Scientist: The target is a DUF7344 domain-containing protein from Halobaculum. Its site is mostly helical, mixing charged, histidine and hydrophobic side chains, with a loop alongside.

Target sequence: MPADDVLRGPSDQSESLEEPIGRYPSTASLPEDDRHRVLASERRRHVLAIASARPAPIPLEALAAAVVAREDADPADDETRERAVISLHHVHLPLLDDHGVVEYDPNERELLA

Starting minibinder, 71 residues: PLVFRSREELVEAVIEILYAMGISAREVADRGLADRIWRELRRRGYLVESEDQLEELLVEAYLRIQREARQ

Modelled complex:
């Protein structure tokens, strides 16, 4: 006799992004819509993974090389690395910092937390 | 009135905006820079539909400015 009485019907009101604390702990306090926006970019997810795995400070150039490597591109390629530096410095890191997910020092060009 | 704009025209507009703002290829990141550029593009009649498109335009603009600095 099949046991078809799975636990169905409980409300999924606690439904949240999967394991944000375990994978992206810096996003744990964000409202759900903000967390979705922050995590929508693959590049931003790489930044968060790198930030959690390496001690601060992380210089922008090292961060860009690590991001490029995670995207399966060649971090030694000057144009690929340069594009990553520009997008991190002007777009992604300011966005993450505005949400309080990282701390980025644009003058020193270092990720601090 | 809205006019259709190619990617090339949009990149050139971003370059002009960066120069008008006094921002060179070596400018320090500004938390509101991307938002100010997007707002200025709209004011000038350029349609940019997403943050991803804006990122692409900004990256390409900065690359061209850096390469032109060799002249």
């Amino acid at each position: 006799m099949p046991a078809d009485d799975v636990l169905r019907g409980p409300s999924d009101q606690s439904e949240s992004l999967e394991e944000p604390i375990g994978r992206y702990p810096s996003t744990a306090s964000l409202p759900e819509d903000d967390r979705h926006r922050v995590l929508a970019s693959e590049r931003r997810r790489h930044v968060l993974a790198i930030a959690s795995a390496r001690p601060a400070p992380i210089p922008l150039e090292a961060l860009a090389a690590a991001v490029v490597a995670r995207e399966d591109a060649d971090p030694a390629d000057d144009e690929t690395r340069e594009r990553a530096v520009i997008s991190l410095h002007h777009v992604h890191l300011p966005l993450l910092d505005d949400h309080g997910v990282v701390e980025y020092d644009p003058n020193e060009r270092e990720l601090l937390a | 009135p809205l006019v259709f704009r190619s990617r090339e025209e949009l990149v050139e507009a971003v370059i002009e905006i960066l120069y008008a703002m006094g921002i060179s290829a070596r400018e320090v990141a500004d938390r509101g820079l991307a938002d100010r550029i997007w707002r200025e593009l709209r004011r000038r009649g350029y349609l940019v539909e997403s943050e991803d498109q804006l990122e692409e335009l900004l990256v390409e603009a900065y690359l061209r400015i850096q390469r032109e600095a060799r002249q």

Colleague: Every structure and binding outcome here is a computer prediction, and none is a measurement.

Scientist: What happens with E51K, E55D and Y62N, in the binder's third helix?

Colleague: That variant is predicted to bind far more weakly, with no reliable pose. In the starting binder, Glu55 hydrogen-bonds to target His92, Tyr62 rests against target Ile86 and His90, and Glu51 is peripheral. Shortening the acid and removing the ring could both matter. The start remains the current lead.

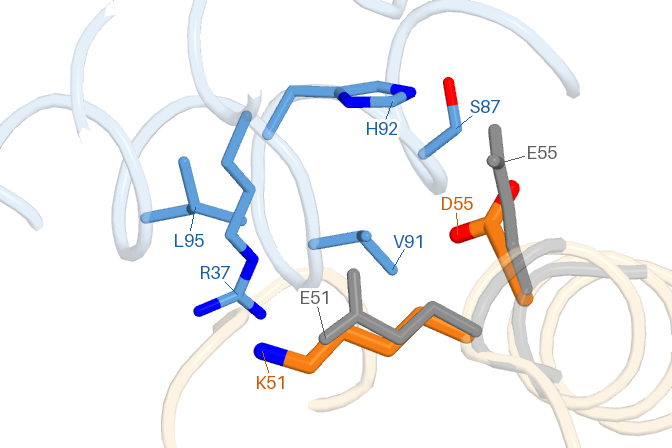
E55D and E51K overlaid on the earlier pose near target Arg37, Ser87 and His92, with old side chains gray, new ones orange and target residues blue. These views use one predicted model apiece and draw its polar contacts as dashes; a bond that most other predictions lack is treated as absent in the text.

Scientist: And R26P, A29S and R31K, in the binder's loop?

Colleague: Together they are predicted to boost binding, giving a new current lead. Binder Pro26 makes a backbone hydrogen bond to target His90, where arginine had no lasting contact. Binder Ser29 bonds to the backbone of target His89, and binder Lys31 keeps the salt bridge to target Asp97 but loses that to Asp98. Proline may stiffen the loop, though its contribution isn't isolated.

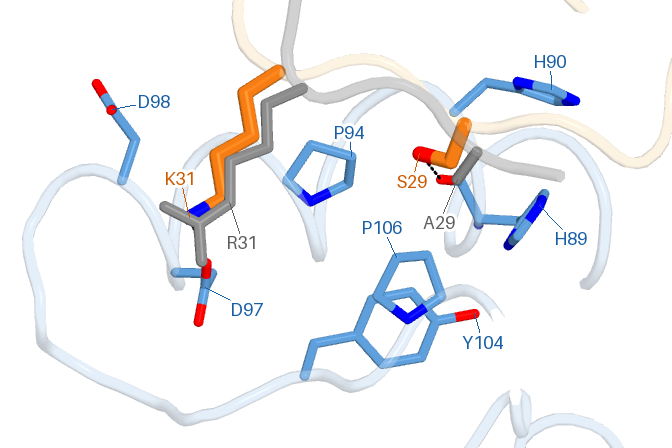
A29S and R31K beside target His89, Asp97 and Asp98.

Scientist: How about V59D and L63K, in helix 3?

Colleague: They are predicted to diminish binding sharply, leaving no credible pose. Binder Val59 and Leu63 both nestle against target Arg83 and Ile86. Burying charges there probably costs too much, since they must shed their water.

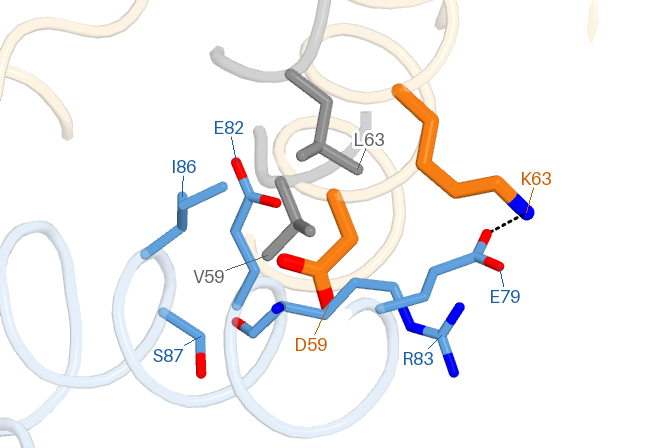
L63K and V59D near target Glu82, Arg83 and Ile86.

Scientist: What do D35S, E55Q and E60L do?

Colleague: The variant is predicted to bind much more weakly, and its placement is uncertain. In the current lead, binder Asp35, Glu55 and Glu60 form salt bridges with target Arg37, Arg43 and Arg83, respectively. Neutral replacements cannot supply those charge pairs, which may explain the loss.

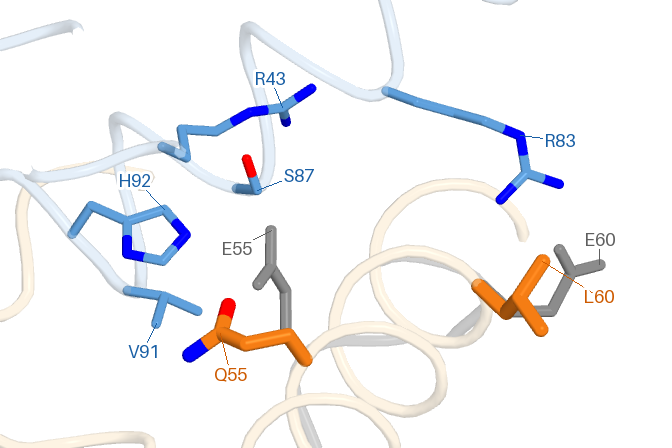
E55Q and E60L overlaid on the earlier pose near target Arg43, Arg83 and His92.

Scientist: What about E51Y with Y62F?

Colleague: This one is predicted to bind more tightly and becomes the current lead. Binder position 51 trades a salt bridge with target Arg44 for packing against target Val91. Binder Phe62 still meets target Ile86 and His90, so that contact needs no hydroxyl. The binder's loop also adjusts, with Pro26 reaching target Ile86 and Ser29 moving from target His89 to Pro106. Either mutation could be responsible.

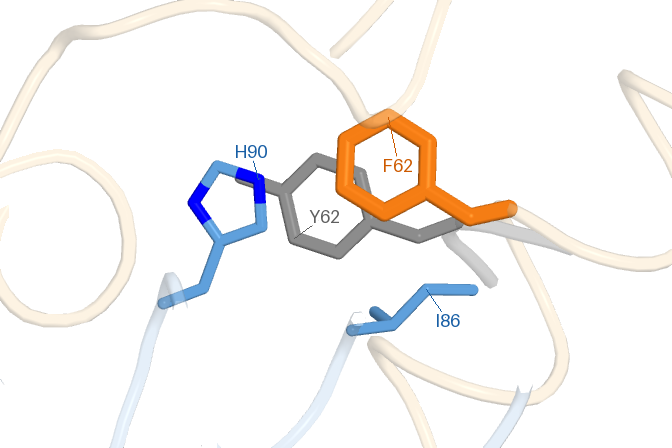
Y62F beside target Ile86 and His90.

Scientist: And S29D, L33Y and E60K?

Colleague: These are predicted to diminish binding greatly, and no dependable pose emerges. In the current lead, Ser29 hydrogen-bonds to target Asn107, Leu33 touches target His90, and Glu60 pairs with target Arg83. Lysine may repel that arginine, while the other replacements may fit poorly.

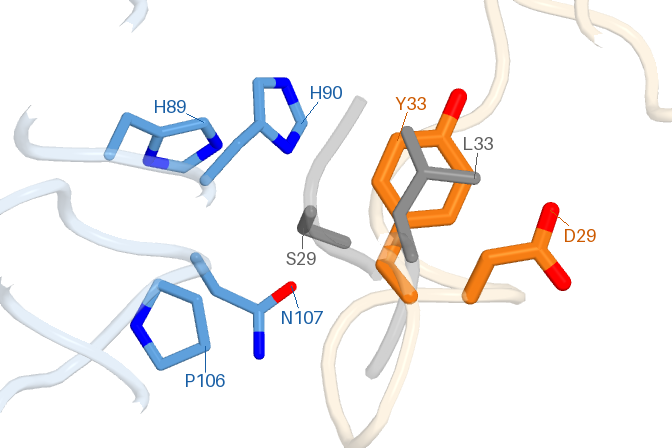
S29D and L33Y overlaid on the earlier pose near target His90, Pro106 and Asn107.

Scientist: How do V59K, E60N and R70K fare?

Colleague: The variant is predicted to bind far more weakly, without a trustworthy pose. Binder Glu60 and Arg70 had paired with target Arg83 and Glu82, respectively. Removing the acid while replacing binder Val59 with a positive charge probably makes the approach to target Arg83 unfavorable.

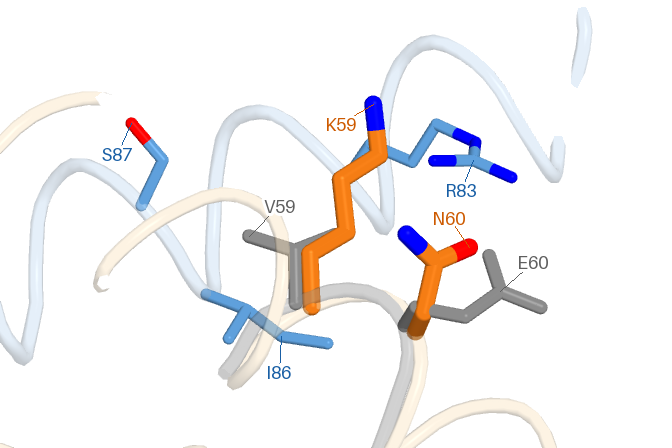
V59K and E60N overlaid on the earlier pose near target Arg83, Ile86 and Ser87.

Scientist: What comes of L33I, Y51E and Q66R?

Colleague: They are predicted to boost binding, and all three pass into the current lead. At binder position 66, a hydrogen bond to target Glu82 becomes a salt bridge with added packing. Binder Ile33 only grazes target His90, the restored Glu51 gives up packing against target Val91, and binder Lys31 loses its bridge to target Asp97. The new charge pair plausibly outweighs those losses.

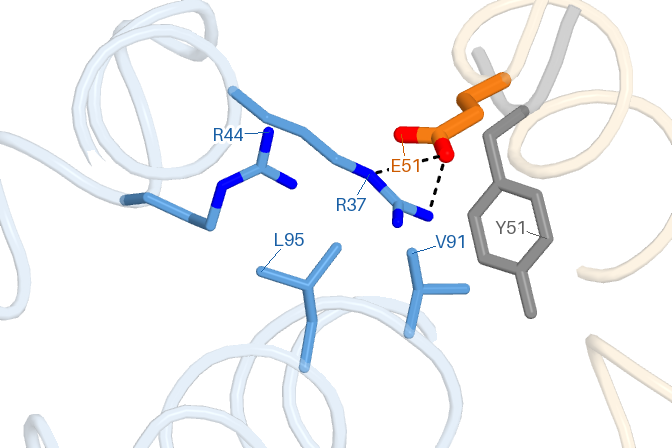
Y51E near target Arg37, Arg44, Val91 and Leu95.

Scientist: And I33R with L58D?

Colleague: That pair is predicted to diminish binding severely, with no settled pose. Binder Ile33 and Leu58 only skim the target around its His90, so direct contacts explain little. The charges might disturb packing between the binder's own helices.

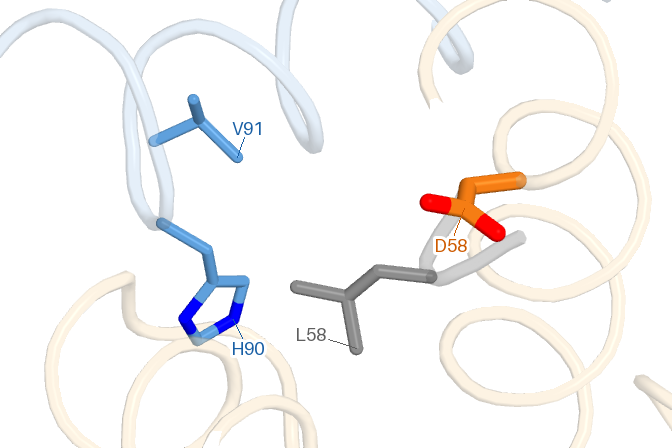
L58D overlaid on the earlier pose near target His90 and Val91.

Scientist: What if P26R, I33L and F62Y restore those starting residues?

Colleague: The result is predicted to bind much more weakly. Binder Tyr62 keeps the ring contacts and Leu33 makes no stable contact, but Arg26 loses proline's hold on target Ile86 and His90. Binder Ser29 also lets go of target Pro106 and Asn107, suggesting that the trouble lies in the loop.

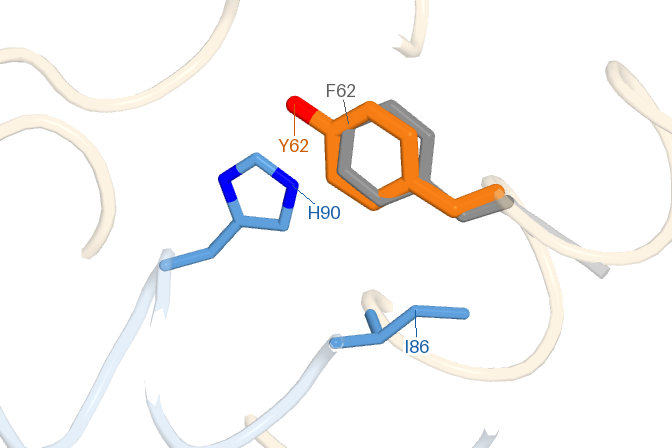
F62Y beside target Ile86 and His90.

Scientist: How about V59E, L63Q and R66W?

Colleague: They are predicted to diminish binding greatly, and the pose moves. Binder Glu59 hydrogen-bonds to target Ser87 but leaves target Ile86, while binder Gln63 bonds to the backbone of target Arg83. Binder Trp66 meets target Ile86 and His90 instead of Glu82. The new bonds apparently cannot replace the earlier hydrophobic fit and salt bridge.

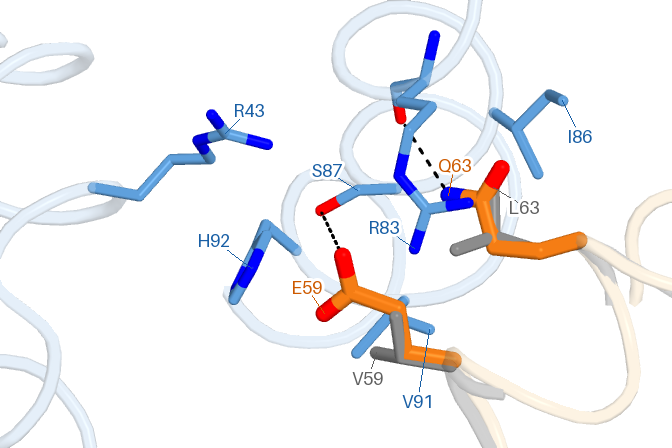
L63Q and V59E near target Arg83, Ile86 and Ser87, with the old binder overlaid on the new pose.

Scientist: What about S29T, E55N and E60Q?

Colleague: This variant is predicted to bind far more weakly. Binder Thr29 lacks serine's hydrogen bond to target Asn107, Asn55 no longer reaches target His92, and Gln60 loses the salt bridge to target Arg83. Binder Glu56 picks up that arginine, seemingly without making up the difference.

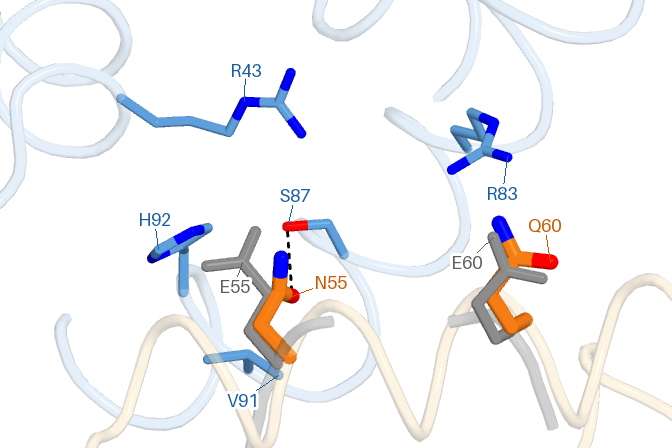
E55N and E60Q near target Arg83, Ser87 and His92.

Scientist: And E27R with R66K?

Colleague: Together they are predicted to diminish binding steeply. Local contacts don't explain it well: binder Lys66 still pairs with target Glu82, and position 27 stays marginal. Binder Pro26 and Ser29 do lose packing against target Ile86 and Asn107, respectively, so the loop may be disturbed.

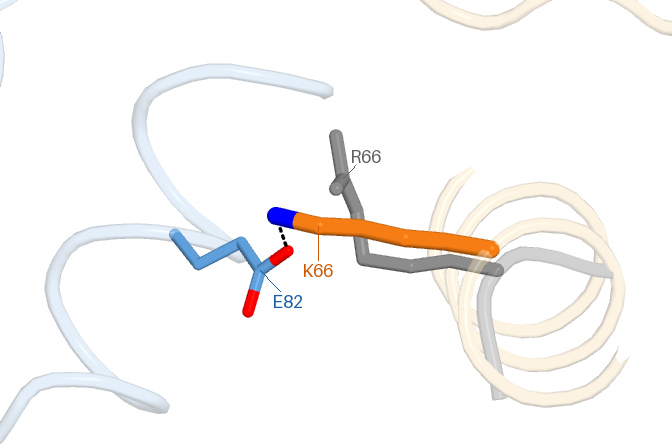
R66K beside target Glu82.

Scientist: What do E51D, E55M and V59A give?

Colleague: A variant predicted to bind much more weakly, with no convincing pose. Methionine cannot reproduce binder Glu55's hydrogen bonds to target Ser87 and His92, and alanine offers less bulk than valine against target Ile86. Those likely matter more than shortening the binder's outlying Glu51.

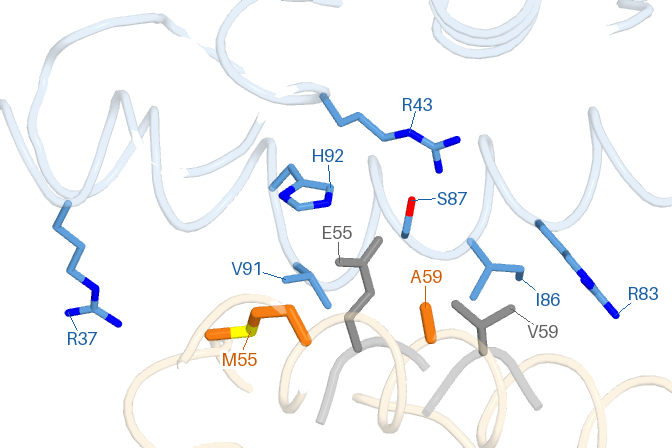
E55M and V59A near target Ile86, Ser87 and His92.

Scientist: How does E27G with A34E turn out?

Colleague: It is predicted to bind more weakly. Both original residues hardly meet the target. Binder Glu34 now leans on target Val91, Gly27 brushes target Asn107, and the pose changes. Binder Asp30 gains a hydrogen bond to target His90, but binder Pro26 and Val28 lose their backbone bonds to target His90 and His89, apparently a poor exchange.

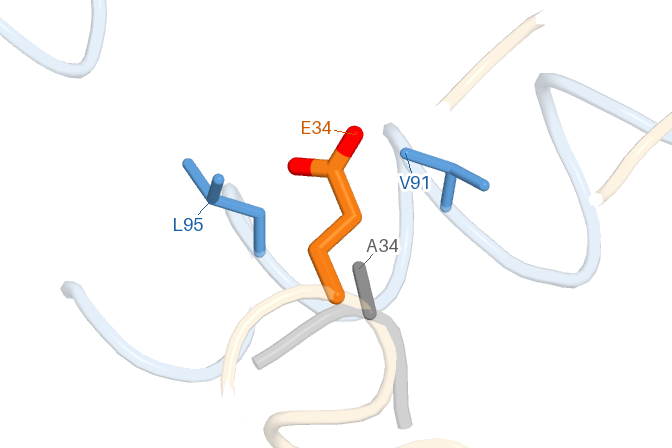
A34E near target Val91 and Leu95, with the old binder overlaid on the new pose.

Scientist: And E27I, L58S and F62N?

Colleague: They are predicted to diminish binding drastically, leaving the pose unresolved. Binder positions 27 and 58 had little target contact, whereas Phe62 covered target Ile86 and His90. Losing that ring is a likely cause, though serine might also loosen the binder's core.

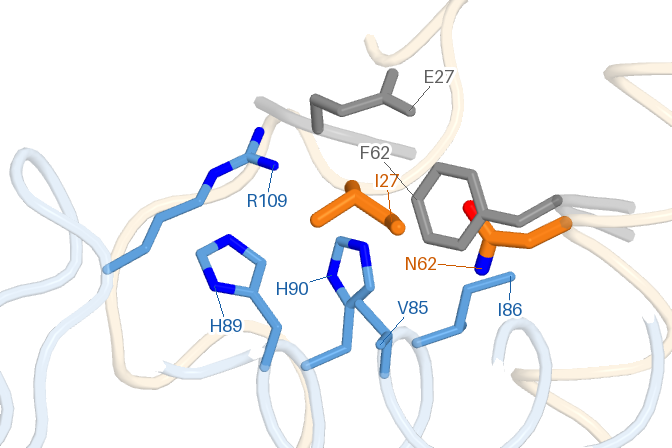
E27I and F62N near target Ile86, His89, His90 and Arg109.

Scientist: What about S29L, E55Y and F62S?

Colleague: That combination is predicted to bind far more weakly and cannot be placed reliably. It replaces binder Ser29 and Glu55, both hydrogen-bonded to the target, with bulkier groups, and removes the ring facing target Ile86 and His90. Any of these could contribute.

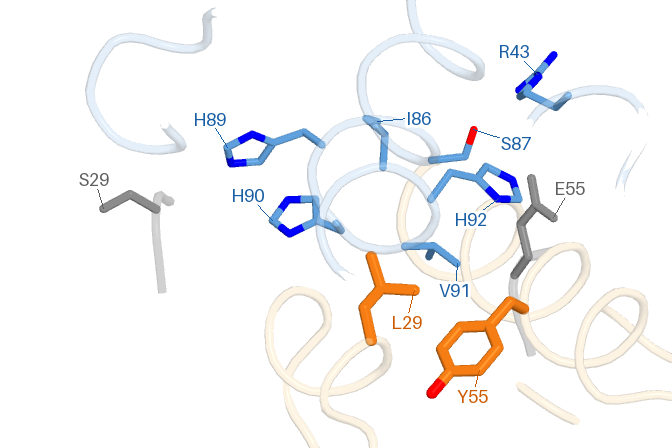
E55Y and S29L near target Ser87, His89 and His92.

Scientist: Which design is best overall?

Colleague: The current lead, carrying R26P, A29S, R31K, L33I, Y62F and Q66R. It is predicted to bind far more tightly than the start, with a confidently modelled interface.

Its sequence: PLVFRSREELVEAVIEILYAMGISAPEVSDKGIADRIWRELRRRGYLVESEDQLEELLVEAFLRIRREARQ

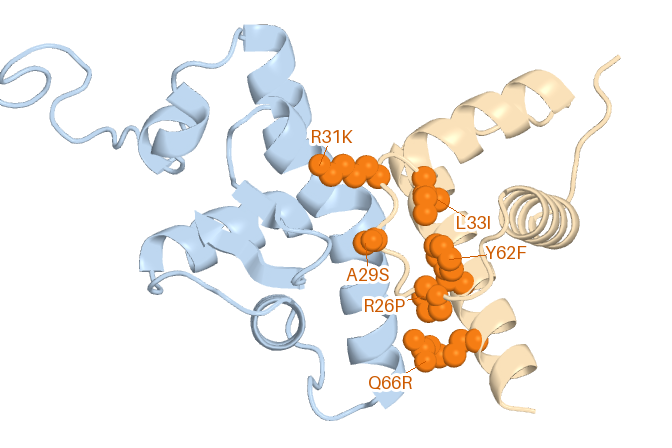
The final complex, with the target pale blue, the binder pale orange and side chains that differ from the start as orange spheres.

Scientist: So what does this target want from a binder?

Colleague: The predictions favor a hydrophobic helix face over target Ile86: aliphatic Val59 and Leu63, plus a ring at binder position 62 that also meets target His90. Around it, they favor binder Glu55 bonding to target Ser87 and His92, Glu60 opposite target Arg83, and Arg66 opposite target Glu82. In the binder's loop, they favor Pro26 and Val28 making backbone bonds to target His90 and His89, with small, polar Ser29 beside target Asn107.

Because the mutations come in groups, these individual roles are inferences. Still, the predictions argue against charging binder positions 58, 59 or 63, replacing the glutamates at 55 and 60, removing the ring at 62, or dislodging the loop.